Mutational analysis of a minibinder against a Wallemia mellicola protein

The binder covered a surface of a ubiquitin-like domain-containing protein from Wallemia mellicola, made up of short stretches of strand, neighbouring loops and a tail rich in glycine, proline and arginine. The 94-residue binder presented a β-sheet to this surface. All structures and effects on binding were computed by a predictive model, and none was measured.

Target sequence: MSNSELDIHCPRLIRVFVRTTQPYDAYSFDKGLPSKDEYDILAGPNTTIRELLLLLQKSLPENLRHPRSIYGVHSIYVDMKSMYHKERDLGRYSLSVKNYSDKYDDQSTLDEARIYPGDYLSVHLQLPYSGSRRPPSGPPGRRPPVDNGYSRR

Starting binder sequence: MDVDRFIKEVDLPENAEVEVEEYYNEEEGIELTVYFIEINGHLSMVLFIEDEDGYLLNVFGQPMDEEIREEFDSLDDMIDRAIEAVKKYVKRVQ

Predicted complex (target, then binder):
């Protein structure tokens, strides 16, 4: 990658913390970083939320990569008055549909969403098969869809 | 598990796009039916889950202010709850 490409879009390492159960809140980050659930995504200020989530998806283990998953995203930042972490809801996103929001749609850039260097992202990843009482070791076996001759997808 | 009554009675708008996936884990005895409901670019997922201990309903999506995760002893009660939840969601995204 040439230096001229980096000069316009100074990339940063965005630290993203992903859970399929109860997402990490700001208080969790005051106790220490939950490093086992961390994914580090190289992104710039003009990277969109959708682009960041696509990069995240590629970094996820295969058992966490369903095309219909919902990504609930909060930014985690340090409040300079209290010196504790605070959180801000950015929205819920799907990579399989266009996302609309009055605040930040999926085409908003990290700068527009006010995600600054040193901020974390806390992501609640909701998979279509994550509702069982016992977490699967991988995706359950899939039954063939009913064939009616027309698209149901 | 037969949840077809859900889709028959929920009365989705004509512009709704619906997909269904069925999952079965023979080792754990878990059966899952997932409806993906897309209306005006908004996606909802309705998960009907049966295991040895009963029925679980999980409803979530975007936008959604409230996630539903509830247990039932009765298949019909689970279906009724899903119909109620999705009708509320449809009103929100219209």

Each step mutated the running best, initially the starting binder, and was compared with it.

Step 1. Predicted binding strength for the histidine 42 to tyrosine variant seemed level with the running best. On binder strand 3, His42 had only grazed target Tyr100, whereas the larger tyrosine ring packed against it. Binder Glu22 and Met45 meanwhile lost packing on target Arg143 and Arg68, respectively, which may have offset the gain. The mutation was not kept.

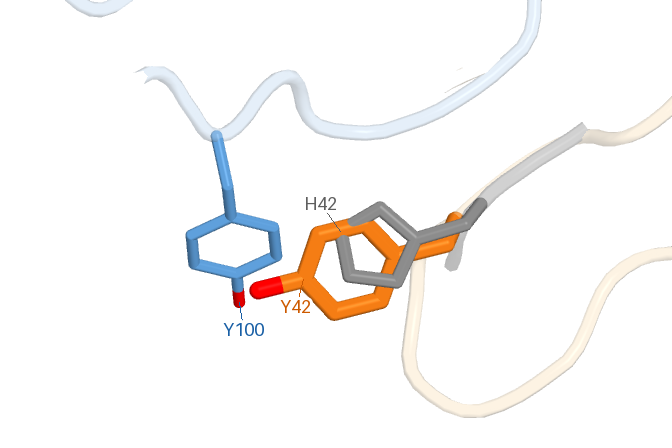
Histidine 42 to tyrosine beside target Tyr100, with the old side chain in gray, the new one in orange and target residues in blue. These views use one predicted model apiece and draw its polar contacts as dashes; the discussion ignores those that don't recur across predictions.

Step 2. Glutamate 38 to tryptophan, phenylalanine 60 to valine and glutamine 62 to tyrosine in the binder together weakened predicted binding. Glu38 on strand 2 had rested on target Val97, and Phe60 on strand 4 on target Ile70 and Gln126. The loop residue Gln62 had packed on target Arg92 and hydrogen-bonded to target Asn99. The variant could not be placed reliably, so neither the added bulk nor the lost ring could be singled out. All three mutations were discarded.

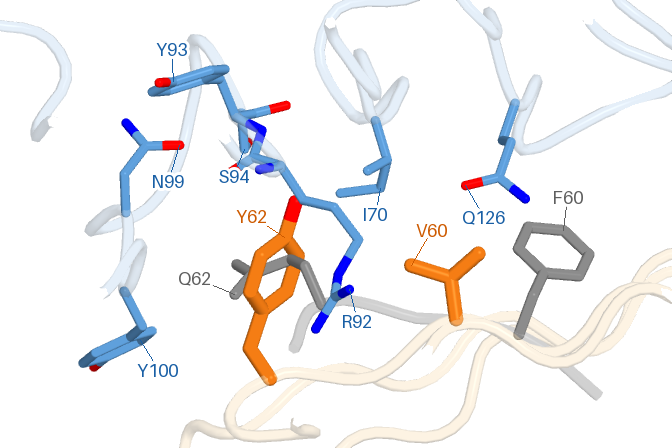
Glutamine 62 to tyrosine and phenylalanine 60 to valine, with target Ile70, Arg92, Asn99 and Gln126.

Step 3. The modelled binding of the glutamate 71 to asparagine variant underperformed the running best. Glu71, on binder strand 5, had lain against target Arg133 and formed a salt bridge with it. No dependable complex emerged with asparagine, plausibly because the shorter, neutral side chain could not supply that charge pair. Glutamate was retained.

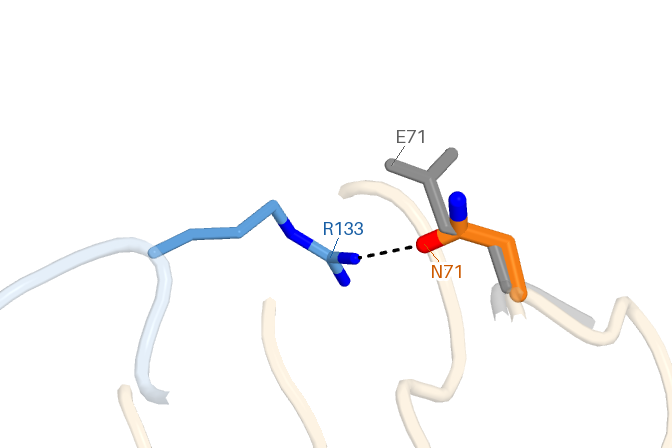
Glutamate 71 to asparagine beside target Arg133.

Step 4. The isoleucine 49 to glutamine variant was predicted to bind more strongly than the running best. Ile49, on binder strand 3, had simply packed on target Gly131. Glutamine lay against target Ser132 and hydrogen-bonded both to it and to the backbone of target Arg133, suggesting that an amide suited this polar stretch of tail. Nearby packing also shifted: binder Ile30 reached target Arg134, Leu47 moved from target Pro128 to Tyr129, and Phe60 gained target Pro128, while Leu32 and Val34 lost their earlier partners. This variant became the running best.

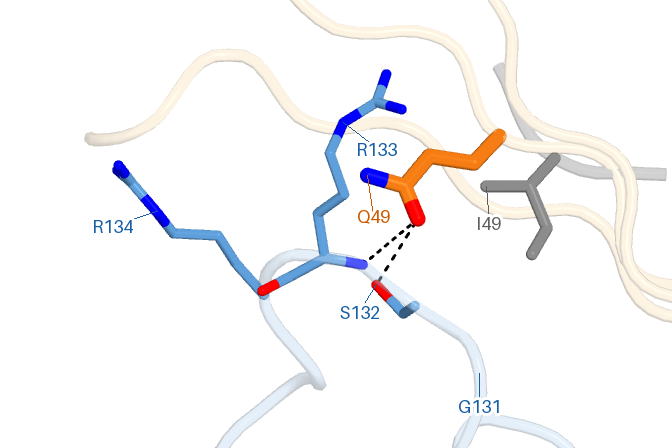
Isoleucine 49 to glutamine, with target Gly131, Ser132, Arg133 and Arg134.

Step 5. For predicted binding, phenylalanine 60 to glutamate was highly detrimental. The strand 4 ring had packed on target Gln126 and Pro128, and without it the model found no convincing arrangement. A carboxylate probably offered too little nonpolar surface here and would have been costly to shield from water. Phe60 stayed.

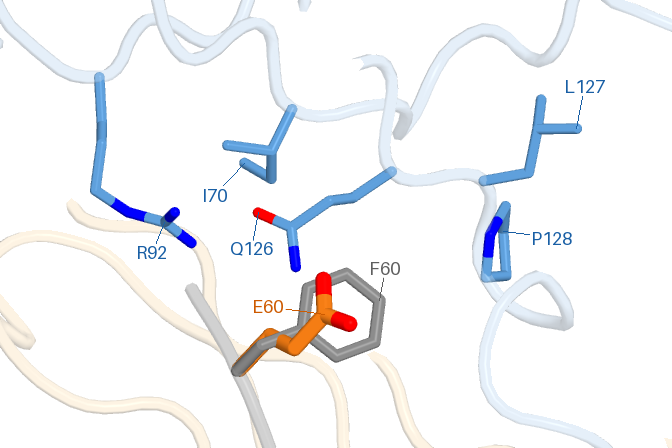
Phenylalanine 60 to glutamate, overlaid on the earlier pose, with target Ile70, Gln126 and Pro128.

Step 6. Computed binding strength for the leucine 43 to tyrosine variant seemed far lower than for the running best. Leu43, on binder strand 3, had packed against target Arg68, whose long side chain can accept nonpolar contact. The variant's placement was uncertain, but the longer, rigid ring may have been too large for the space. The mutation was dropped.

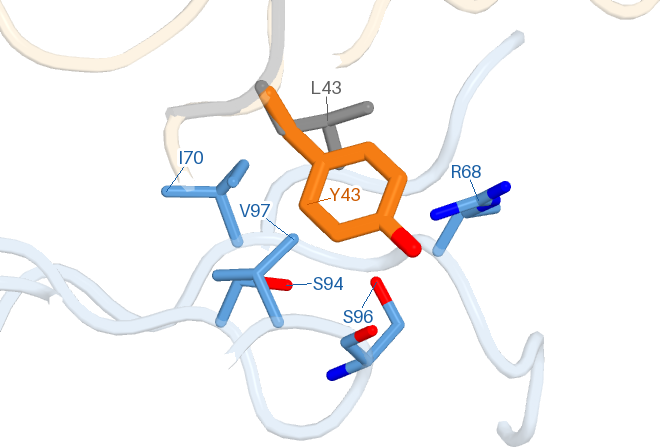
Leucine 43 to tyrosine, overlaid on the earlier pose, with target Arg68, Ile70 and Val97.

Step 7. The strand 2 mutation leucine 32 to arginine greatly weakened modelled binding. Leu32 had rested on target Ser132, and no trustworthy pose was obtained with arginine. The mutation replaced a compact nonpolar group with a positive charge near target Arg133 and Arg134, making repulsion a reasonable explanation. Leucine was retained.

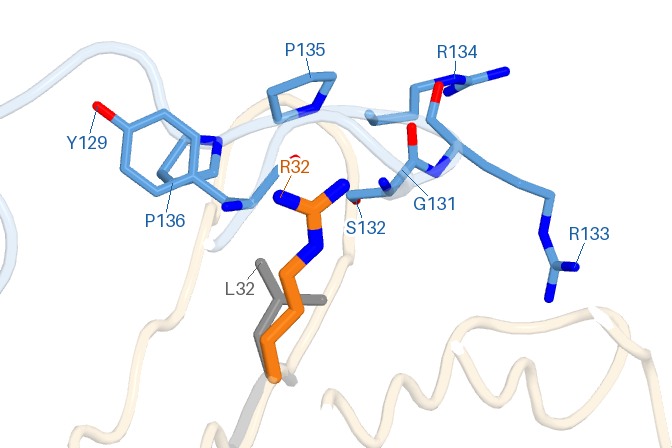
Leucine 32 to arginine, overlaid on the earlier pose, with target Tyr129, Ser132, Arg133 and Arg134.

Step 8. The predicted binding of the glutamine 49 to methionine variant fell far short of the running best. Methionine, though similar in length, could not reproduce the hydrogen bonds from this strand 3 position to target Ser132 and the Arg133 backbone, and the variant was not docked with confidence. This agreed with a preference for an amide, although lost hydrogen bonds alone did not explain why the original isoleucine had been tolerated. Gln49 was kept.

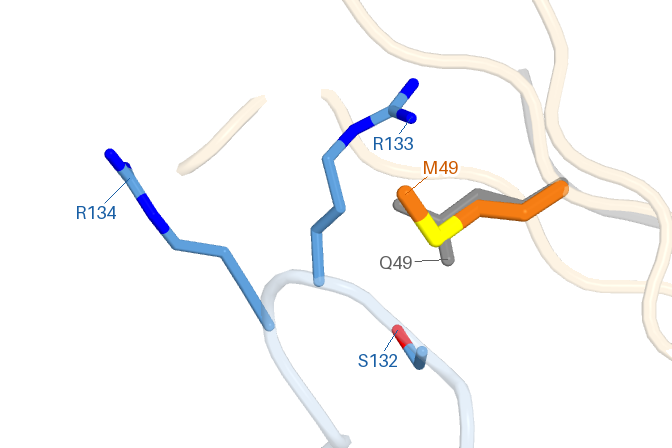
Glutamine 49 to methionine, overlaid on the earlier pose, with target Ser132, Arg133 and Arg134.

Step 9. A variant combining histidine 42 to tyrosine, leucine 56 to phenylalanine and glutamine 62 to threonine was predicted to bind much more strongly than the running best. Tyr42 again turned a glancing contact with target Tyr100 into packing. Phe56, on strand 4, covered target Ser132 and Arg133 as leucine had, but with a flat ring that can lie along an arginine. In the binder loop, Gln62 had by then been packing on target Ile70 and Tyr100, whereas the shorter threonine settled against target Ile70, Arg92 and Tyr93. Elsewhere, binder Tyr23 and Leu32 gained packing on target Pro128 and Tyr129, respectively, and binder Gly61 and Glu67 lost polar contacts with target Arg92. Tyr42 alone had been neutral in an earlier background, and the gain could not be assigned to any one mutation. All three were carried forward.

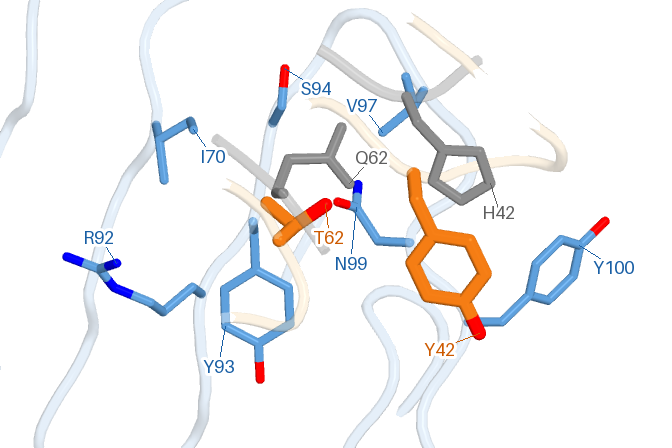
Glutamine 62 to threonine and histidine 42 to tyrosine, with target Ile70, Arg92, Tyr93 and Tyr100.

Step 10. For computed binding, arginine 69 to valine was detrimental. Arg69, on binder strand 5, had hydrogen-bonded to the backbone of target Gly131, whereas the short, nonpolar valine made no lasting contact. Binder Asp51 gained packing on target Arg134, but the backbone hydrogen bond between binder Gly41 and target Asn99 disappeared, as did some packing elsewhere. The arginine may therefore have helped to steady the wider interface, and it was retained.

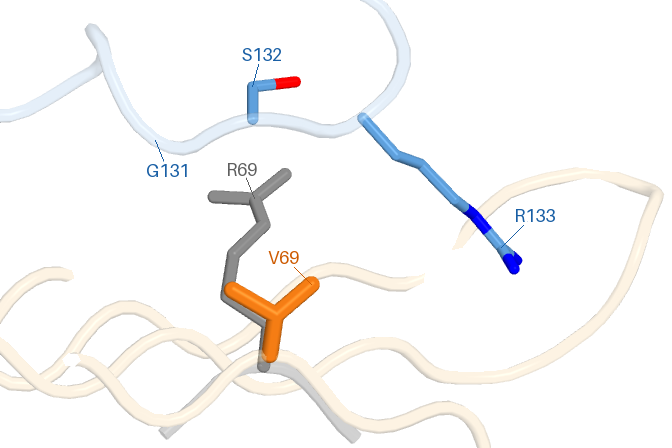
Arginine 69 to valine, with target Gly131, Ser132 and Arg133.

Step 11. With tyrosine 42 to isoleucine, asparagine 58 to isoleucine and methionine 64 to tyrosine, predicted binding strength seemed far lower than for the running best. Tyr42 had packed on target Tyr100, Asn58 on strand 4 had met target Gly131, and the loop residue Met64 had only brushed target Arg92. No reliable complex was predicted. Loss of the ring pairing, or crowding at either of the other sites, could have been responsible. None of the mutations was kept.

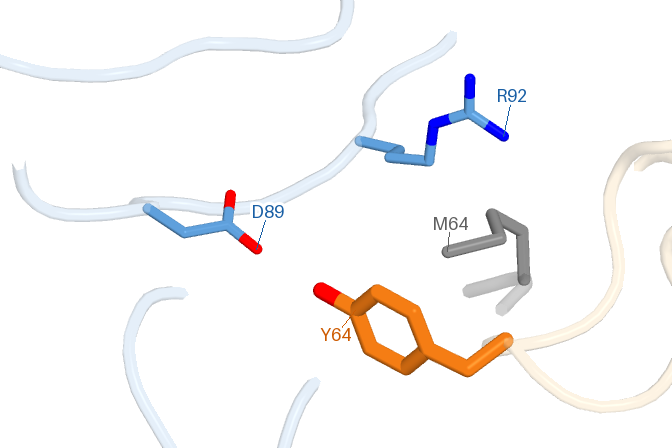
Methionine 64 to tyrosine, overlaid on the earlier pose, with target Asp89 and Arg92.

Step 12. Glutamate 19 to lysine, glycine 41 to alanine and phenylalanine 60 to alanine in the binder sharply weakened predicted binding. Glu19, on strand 1, had formed a salt bridge with target Arg68 and also touched target Arg152. The loop residue Gly41 had bonded backbone to backbone with target Asn99, and Phe60 had covered target Ile70, Arg92 and Gln126. The model did not settle on a pose. Charge reversal beside arginines, a less flexible loop and removal of the ring were all plausible, inseparable causes. The set was discarded.

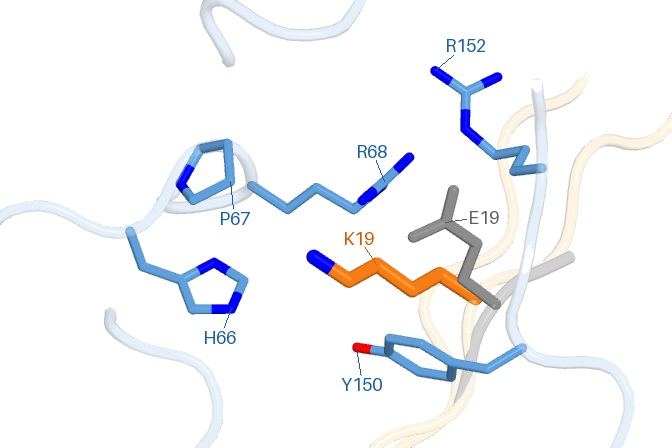
Glutamate 19 to lysine, overlaid on the earlier pose, with target His66, Arg68 and Arg152.

Step 13. The variant carrying tyrosine 23 to glutamate, glutamate 31 to glutamine and glutamate 67 to serine greatly underperformed the running best in modelled binding, and it sat differently on the target. Tyr23, on strand 1, had packed among target Pro128, Tyr129, Pro140 and Arg142. The glutamate instead lay against target Pro67 and Arg68, forming a salt bridge with the latter. On strand 2, neutral Gln31 lost the salt bridge to target Arg143 and found no stable partner. Loop position 67 remained marginal, skimming target Glu51 instead of Gln126. The new charge pair apparently did not compensate for the combined losses, and the running best was unchanged.

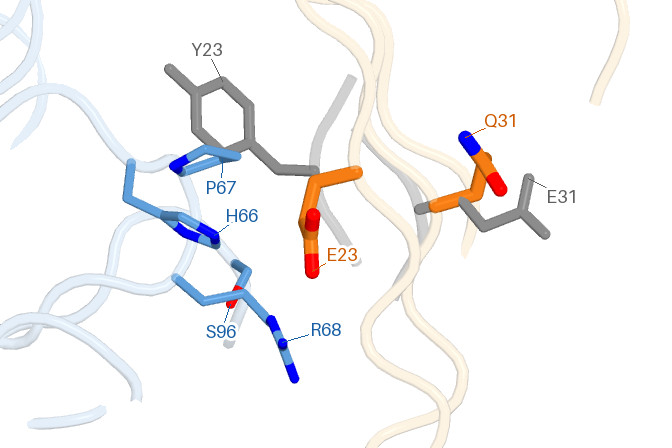
Tyrosine 23 to glutamate and glutamate 31 to glutamine, with the old binder overlaid on the new pose, near target His66, Pro67 and Arg68.

Step 14. The aspartate 65 to lysine variant was expected to bind more strongly than the running best. Asp65, in a binder loop, had made no consistent contact, and lysine came only lightly against target Asp89 and Arg92. Binder Tyr24 gained packing on target Arg142, while binder Glu19 lost packing on target Arg68. Replacing a negative charge with a positive one near target Asp89 may have helped, but such faint contacts did not establish a cause. This variant became the running best.

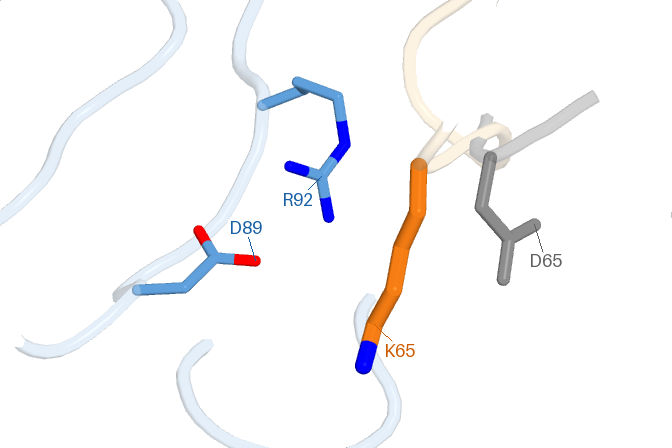
Aspartate 65 to lysine, with target Asp89 and Arg92.

Step 15. For predicted binding, glycine 61 to asparagine was strongly detrimental. Gly61, on binder strand 4, had made only slight contact with target Ile70 and Arg92, and the variant yielded no credible pose. Glycine may have mattered because it lacks a side chain, allowing the neighbouring Phe60 and Thr62 to approach the target closely. It was retained.

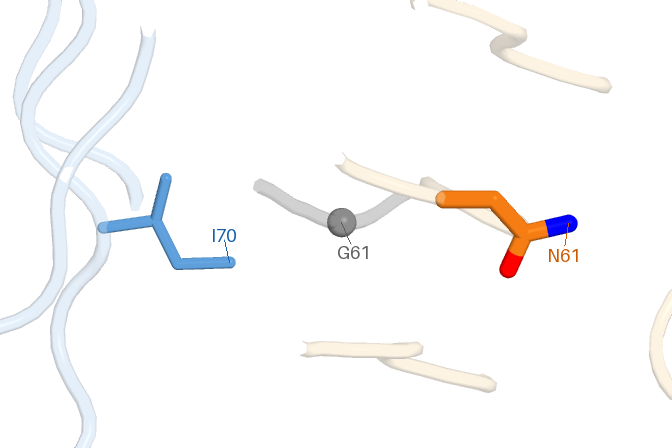
Glycine 61 to asparagine, overlaid on the earlier pose, beside target Ile70.

Step 16. Computed binding strength for the arginine 69 to leucine variant seemed far lower than for the running best. Leucine just reached target Gly131 from strand 5 but could not hydrogen-bond to its backbone. Binder Glu21 also lost packing on target His66, and binder Tyr24 on target Gly141 and Arg142. Together with the valine result, this suggested a need for a long hydrogen-bond donor. The mutation was not kept.

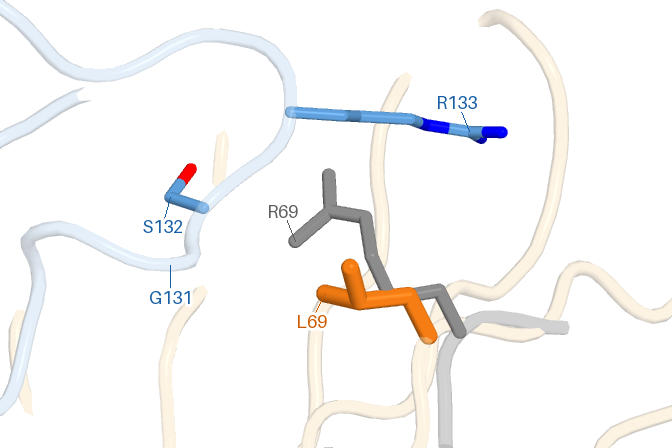
Arginine 69 to leucine, with target Gly131, Ser132 and Arg133.

The best design overall was that of step 14, which carried histidine 42 to tyrosine, isoleucine 49 to glutamine, leucine 56 to phenylalanine, glutamine 62 to threonine and aspartate 65 to lysine. Its interface was modelled with confidence, and its predicted binding was far stronger than that of the starting binder.

Final binder sequence: MDVDRFIKEVDLPENAEVEVEEYYNEEEGIELTVYFIEINGYLSMVLFQEDEDGYFLNVFGTPMKEEIREEFDSLDDMIDRAIEAVKKYVKRVQ

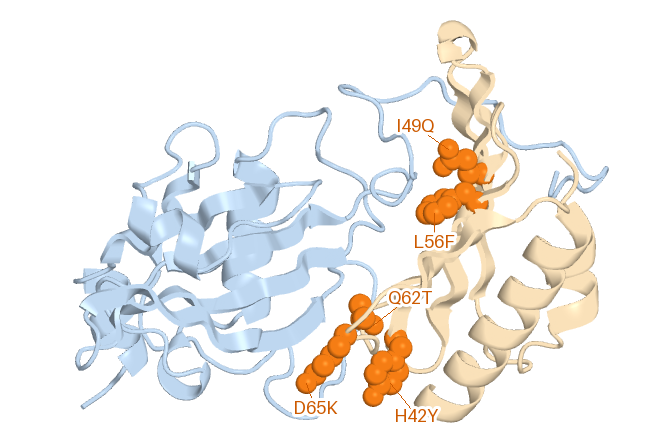
The whole final complex, with the target in pale blue, the binder in pale orange and side chains that differ from the start as orange spheres.

The predictions favored a binder that met the target's tail with hydrogen bonds and negative charge. Single mutations supported an amide at binder position 49 for target Ser132 and the Arg133 backbone, arginine at 69 for the target Gly131 backbone, and an acid at 71 for target Arg133. Binder Glu19, Glu21, Glu31, Glu38, Asp51 and Asp53 also paired with target arginines, although none was tested alone, and the backbone of binder strand 1 bonded to target Gly141 and Arg143.

For packing, the predictions favored phenylalanine at binder position 60 against target Ile70 and Gln126, leucine at 43 against target Arg68, leucine at 32 beside target Tyr129, and glycine at 61. Tyr42, Phe56 and Thr62 of the binder were favored as a group, while the support for Tyr23 came from its contacts and one combined variant. Lysine was preferred to aspartate at 65, near target Asp89. The predictions argued against positive charge at 32, negative charge at 60, added bulk at 43 or 61, loss of the acid at 71, and nonpolar replacements for the hydrogen-bonding side chains at 49 and 69.